Our target is EthD, an ethyl tert-butyl ether degradation protein from Sphingobium. The site in question lies where its helices and loops meet a set of strands, and it mixes nonpolar, aromatic and charged side chains.

The target sequence was: MKEYVYVVHTRPLPGREDDFNKWYSDEHLADVVALPGFVAAQRYRIADPADPKSPERIYLSTYTMRTDDPQAALDHMHKLVASGEMHVTDAVEVSDAVAHLYEVITPVVTAD

We began with this 79-residue minibinder: LEELIEDLRQLRENFEKKMRELERELREADLGDEAGVREIIDAMDRSTRLYEYWAGVFIKYIRKAALGEEDESGAQPFA

A model of the two together, with the target as the first chain:
Amino acid sequence: MKEYVYVVHTRPLPGREDDFNKWYSDEHLADVVALPGFVAAQRYRIADPADPKSPERIYLSTYTMRTDDPQAALDHMHKLVASGEMHVTDAVEVSDAVAHLYEVITPVVTAD
Amino acid sequence: LEELIEDLRQLRENFEKKMRELERELREADLGDEAGVREIIDAMDRSTRLYEYWAGVFIKYIRKAALGEEDESGAQPFA
């Protein structure tokens, strides 16, 4: 099996940031990592949101994947969205959502 | 292909169910409560935008399966 990271940038709708974060943090990451091919996930916020050069309210999610077919794993997840089995919040600014799939090309490199 | 068409149908049914619930709420709403009415209408707008997004995803999948046409962006739907 090969390893991948699925990288997702999303932004909450205005006034919906608490709902967005609650859904993502309390529900969605766990729902995704329970699916075949996903092994871990983590969320990130812009470290210095007061910096005027920082993107406004954009959040990052990373999903570690270990699978022979990462596109099939993503397609299966999207099928669950269609069936209603995977809950998706309406608090996401879908027009700004960006997601890409990356292949792992190094082992983890640590200090020490 | 047939699975993708069924996925799109399911998505539409879920959207229609949500819209019927919101329409009922709007019919029962106190029109003097402008904030409450606005919240219902805003929910209709958000549900429509979410449906449009996911319907577009499945239409792209159908286009690929039926016509062999690829989306050149390389972008994935969000998760």

Every structure and binding effect described here is a computed estimate that only experiments could confirm.

The binder met the target with two helices and a C-terminal tail. Each variant was made from the best design so far, which I'll call the reference, and then compared with it.

We started with N14W and L50Y. The binder's Asn14, in the first helix, hydrogen-bonded to the backbone of target Ala82, and its Leu50, in the second, rested against target Asp90. When we introduced the pair, what we saw was looser predicted binding. The variant could not be placed reliably on the target. The larger rings may have crowded the interface, but neither could be blamed alone.

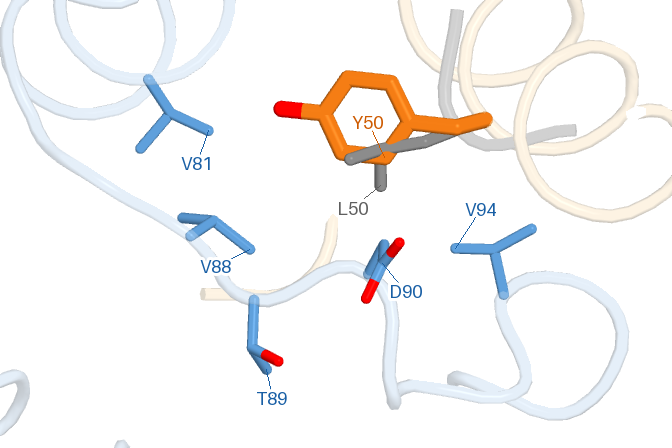
L50Y is shown near target Val88, Asp90 and Val94, with the old side chain in gray, the new one in orange and target residues in blue. Each close-up shows one of several predicted models, with close polar atoms joined by dashes; a bond that most other predictions lack is treated as absent in the text.

Consider next Y53M with F78Y. The binder's Tyr53, in the second helix, leaned on target Val94, while its Phe78, in the tail, sat among target Thr10, Val88, Val92, Val94 and Ala97. Relative to the reference, predicted affinity was sharply lowered, and no dependable arrangement emerged. Losing a ring at one position could have been costly, as could pushing a hydroxyl into mostly nonpolar surroundings at the other.

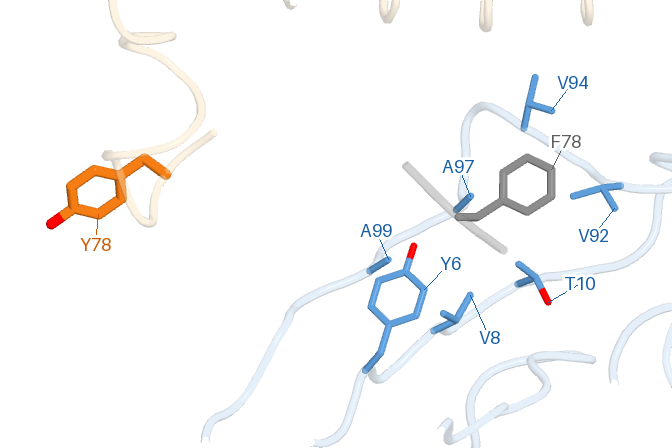
F78Y is shown with the variant laid onto the reference's pose, near target Thr10, Val92, Val94 and Ala97.

Y53Q alone replaced the ring that lay against target Val94 with a polar amide. This variant was set against the reference, and its computed binding was found to be far inferior. Its placement was uncertain, but the single substitution showed that this position mattered, plausibly because glutamine covers a valine poorly compared with a broad ring.

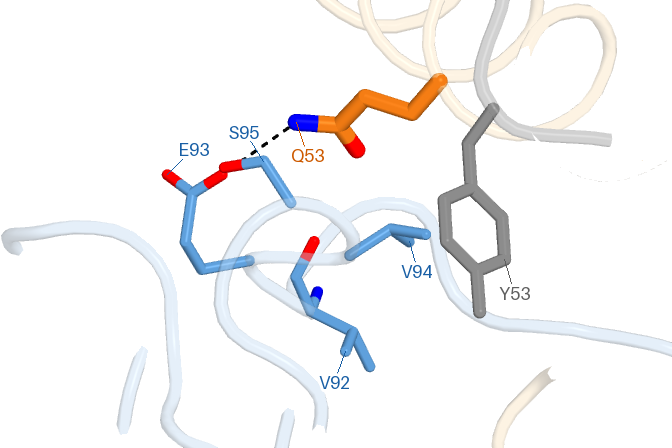
Y53Q is shown beside target Val92, Glu93, Val94 and Ser95.

L11F with Y61L altered both helices. Binder Leu11 touched target Ala82 and shared a backbone hydrogen bond with it, while binder Tyr61 hydrogen-bonded to target His78. The pair was worth a look, because it hardly moved predicted binding. The new Phe11 still touched target Ala82, and Leu61 lay against target Asp75 and Lys79. Both hydrogen bonds disappeared, as did that of binder Asn14, but binder Asp7 gained a salt bridge to target Lys79. Gains and losses may have cancelled, and the reference stayed.

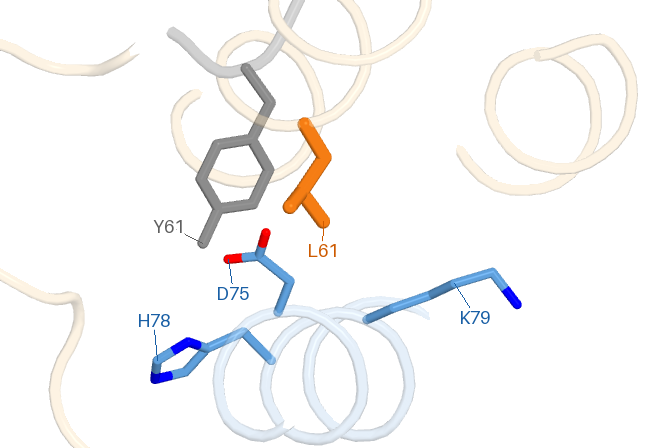
Y61L is shown with target Asp75, His78 and Lys79.

Then came R46D with F78G. Binder Arg46, in the second helix, touched target Leu13 and Arg16 and formed a salt bridge with target Asp90, and binder Phe78 occupied its valine-rich pocket. Probably, going by the prediction, these substitutions left the binder holding far less tightly. There was no trustworthy structure to inspect. Aspartate might have repelled target Asp90, and glycine might have made the tail too flexible.

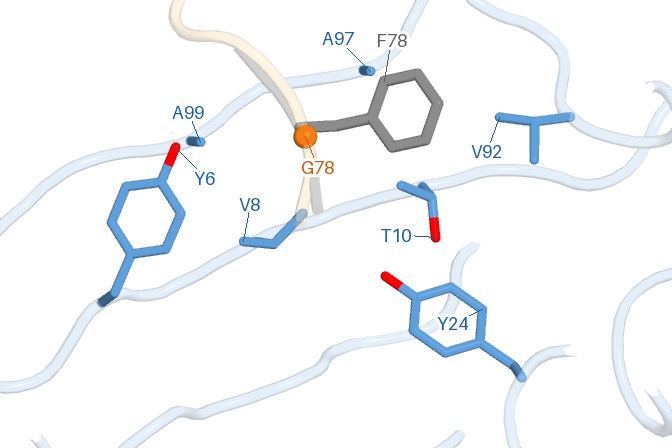
F78G is shown amid target Val8, Thr10, Val92 and Ala97.

N14H with F58M replaced the binder's Asn14, bonded to the backbone of target Ala82, and its second-helix Phe58, which pressed against target His78 and Ala82. The substitutions were expected to leave affinity essentially intact, and were not kept. The new His14 bonded to the backbone of target Ser83 instead, and Met58 retained the contact with target Ala82. Among other shifts, binder Tyr61 gained a hydrogen bond to target Asp75. Each replacement seemed to preserve enough of the old chemistry, one polar and one hydrophobic.

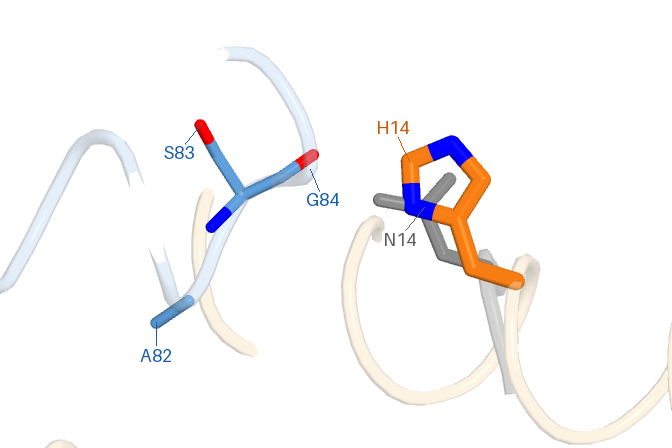
N14H is shown next to target Ala82, Ser83 and Gly84.

P77K and F78L both fell in the tail. Binder Pro77 touched target His78 and made a backbone hydrogen bond to target Tyr6, next to binder Phe78 among the target's valines. When we introduced these, what we saw was much looser modelled binding, with no well-defined complex. Proline restricts the backbone, so its loss may have disordered the tail, though the leucine could also have contributed.

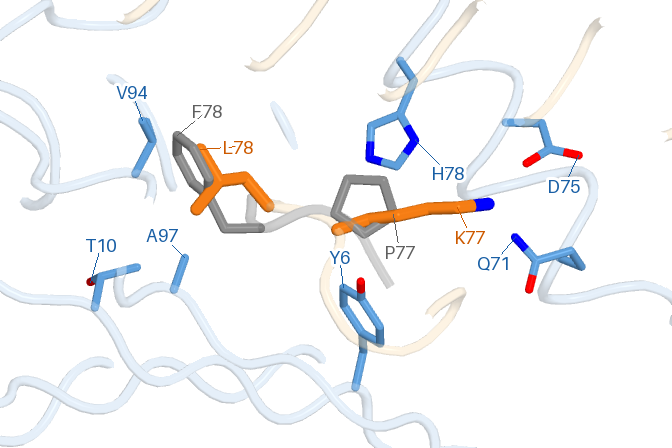
P77K and F78L are shown with target Tyr6, Thr10, His78 and Val94.

Now consider Y53F with F58Y, which took a hydroxyl off the binder ring on target Val94 and added one to the ring on target His78 and Ala82. Relative to the reference, computed affinity was lowered. The binding geometry was unresolved, and the earlier contacts did not reveal which hydroxyl mattered.

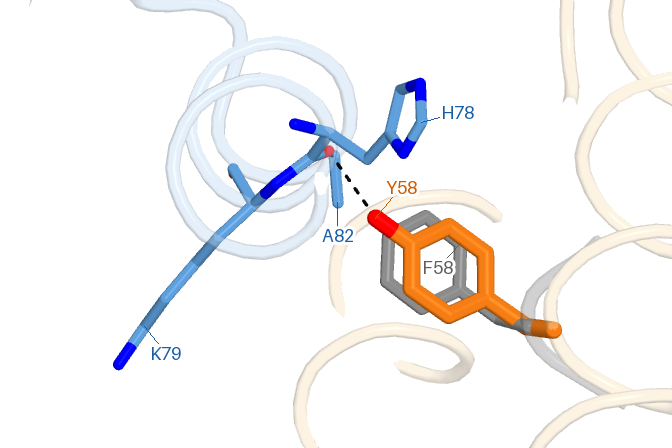
F58Y is shown beside target His78, Lys79 and Ala82.

A79L changed the binder's C-terminal residue. That alanine touched target Tyr6, Tyr63 and Met77, and its backbone hydrogen-bonded to target Tyr24 and Tyr63. The variant was set against the reference, and its predicted binding was found to be far superior. The leucine reached target His28, Met77, Val81 and Val88, with backbone hydrogen bonds to target Tyr6, His28 and Tyr63. Binder Asp7 also gained a salt bridge to target Lys79. Most likely, the larger side chain filled hydrophobic space that alanine had left empty. This became the reference.

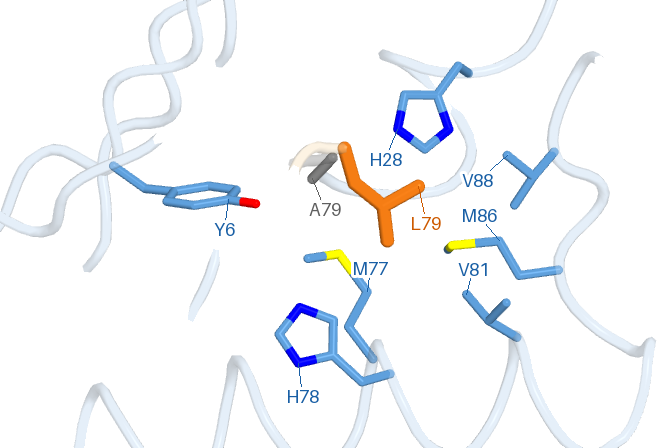
A79L is shown among target His28, Met77, Val81 and Val88.

On that background came D7T with P77L. Binder Asp7, in the first helix, paired with target Lys79 and touched target Ala82, while binder Pro77 met target Tyr6 and His78. The variant was worth a look, because it severely impaired predicted binding. No convincing complex formed in the model. Removing the charge, freeing the tail's backbone, or both could have been responsible.

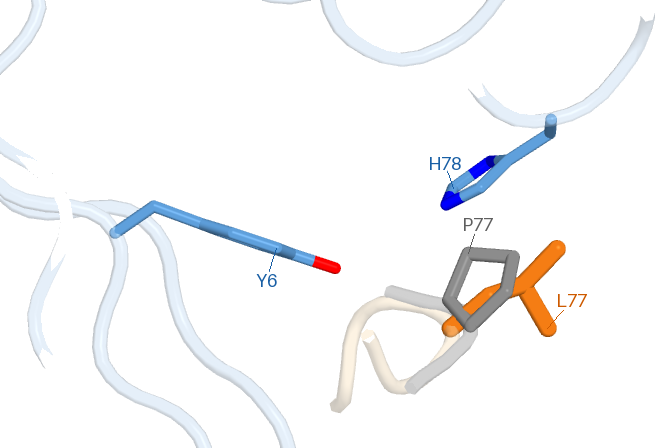
P77L is shown with target Tyr6 and His78.

F58E with Y61D put acids in place of binder Phe58, on target His78 and Ala82, and binder Tyr61, bonded to that same histidine. Probably, as modelled, this left the binder gripping far less tightly. The new Glu58 only grazed its predecessor's partners, and Asp61 made no lasting contact. Hydrophobic cover was presumably lost, and nearby target Asp75 may have repelled the added negative charge.

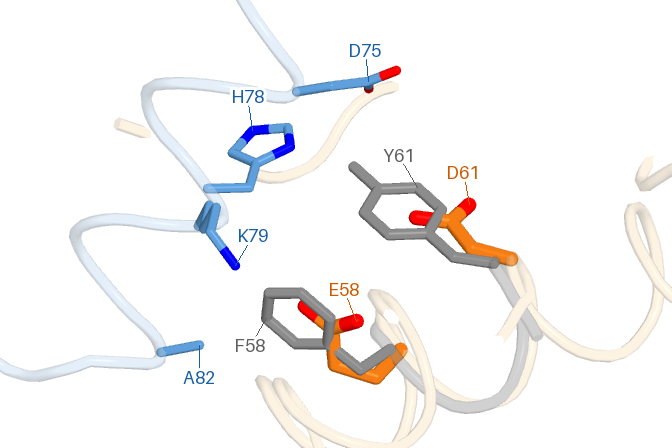
F58E and Y61D are shown facing target Asp75, His78, Lys79 and Ala82.

R46L with L50V replaced binder Arg46, the salt-bridge partner of target Asp90, and binder Leu50, which now touched target Val88 and Asp90. The substitutions were expected to lower affinity greatly. The new Leu46 still met target Leu13 and Asp90 but could form no salt bridge, and Val50 scarcely reached that aspartate. Removing a positive charge from beside target Arg16 apparently did not make up for those losses.

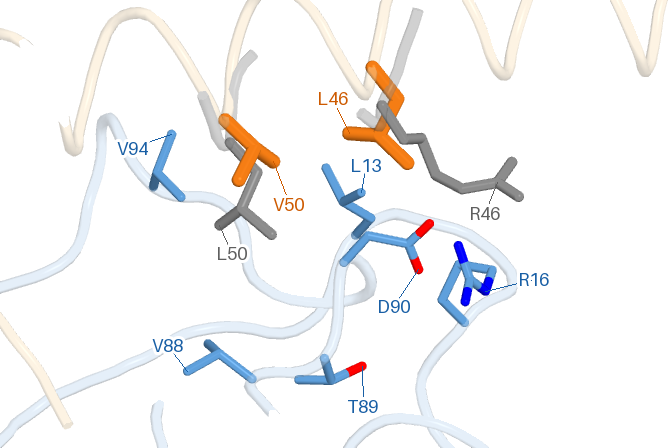
R46L and L50V are shown with target Leu13, Arg16, Val88 and Asp90.

Y61K with F78A exchanged the binder tyrosine bonded to target His78 and the binder phenylalanine lodged among the target's valines. When we introduced them, what we saw was tighter predicted binding. The new Lys61 kept a hydrogen bond to target His78, lay against it, and added a salt bridge to target Asp75. Binder Ala78 touched only target Ala97. The charge pair was a plausible source of the gain, although neither substitution was tested alone. The large ring was dispensable here, perhaps because binder Leu79 now anchored the tail. Both substitutions joined A79L in the reference.

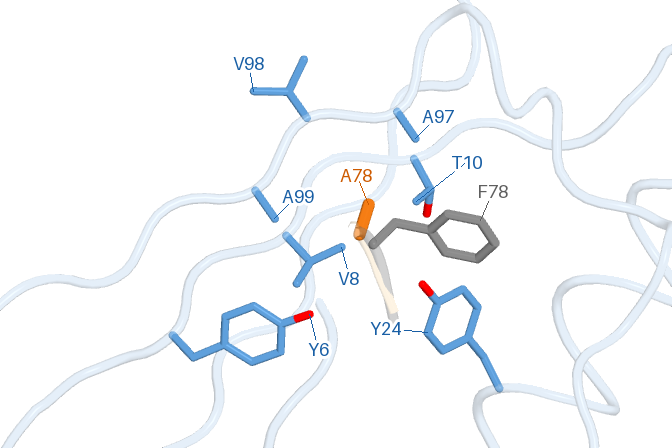
F78A is shown near target Val8, Thr10, Ala97 and Ala99.

Consider A75E, at a binder tail position where alanine just brushed target Ala99 and His100. Relative to the reference, computed affinity was neither clearly raised nor lowered. The glutamate settled against target His100, a contact that seemingly added little, and it was not carried forward.

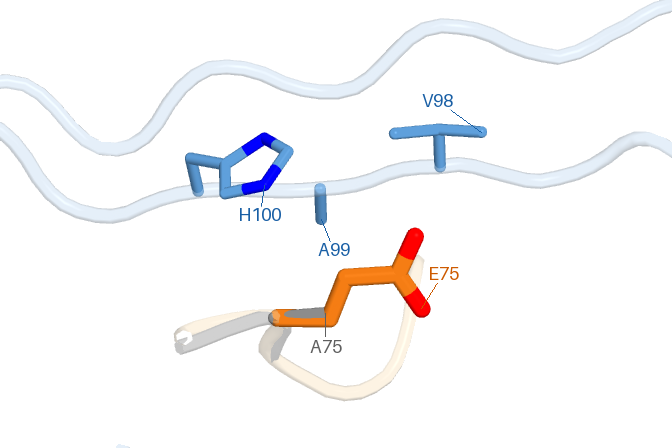
A75E is shown beside target Val98, Ala99 and His100.

A75E was also paired with I62M. Binder Ile62, in the second helix, had no persistent target contact, and binder Ala75 again skimmed target Ala99 and His100. Set against the reference, this variant's modelled binding was found to be about the same. The methionine made no lasting contact either, and the glutamate again met target His100, suggesting that both positions were peripheral. The reference stood.

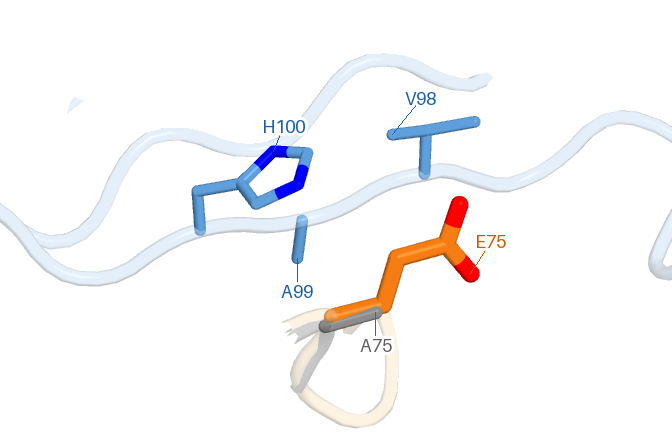
A75E, from the paired variant, is shown with target Val98, Ala99 and His100.

E3D with F58N changed binder Glu3, in the first helix and now only lightly touching target Lys79, and binder Phe58, on target His78 and Ala82. The pair was worth a look, because it greatly impaired predicted binding. The new Asp3 formed a salt bridge with target Lys79, but Asn58 held no stable contact. The lost hydrophobic packing likely outweighed the charge pair, which fitted the earlier variants carrying methionine or glutamate at binder position 58.

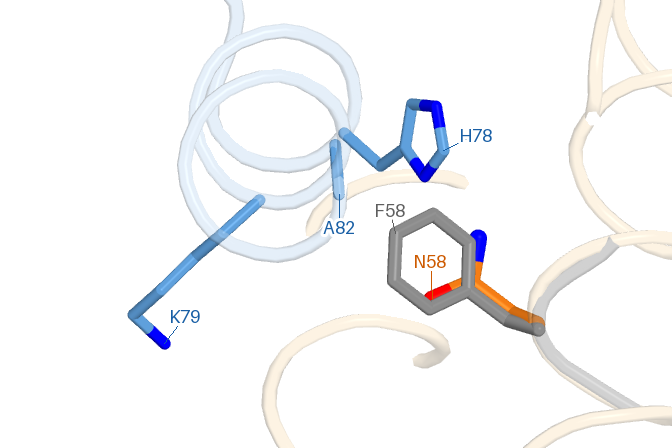
F58N is shown near target His78, Lys79 and Ala82.

The best design overall therefore carried Y61K, F78A and A79L, and it was predicted to bind far better than the start, with a confidently modelled interface.

Its sequence was: LEELIEDLRQLRENFEKKMRELERELREADLGDEAGVREIIDAMDRSTRLYEYWAGVFIKKIRKAALGEEDESGAQPAL

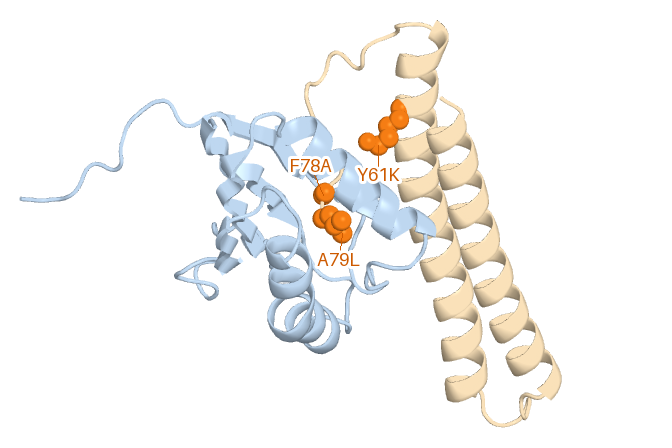
The whole final complex is shown with the target in pale blue, the binder in pale orange, and the Y61K, F78A and A79L side chains as orange spheres.

So what did this target want from a binder? Most clearly, the predictions favored leucine over alanine at binder position 79, reaching target Met77 and Val88 while the backbone made hydrogen bonds. They favored keeping binder Tyr53 on target Val94, and a hydrophobic phenylalanine or methionine at binder position 58 against target Ala82. They also favored lysine at binder position 61, facing target Asp75 and His78, together with alanine at binder position 78.

On the weaker evidence of paired substitutions, the predictions favored retaining the binder's Pro77 and Leu50, along with its salt bridges from Asp7 to target Lys79 and from Arg46 to target Asp90. They argued against replacing binder Tyr53, putting polar side chains at binder position 58, or bringing acids close to the target's Asp75 and Asp90.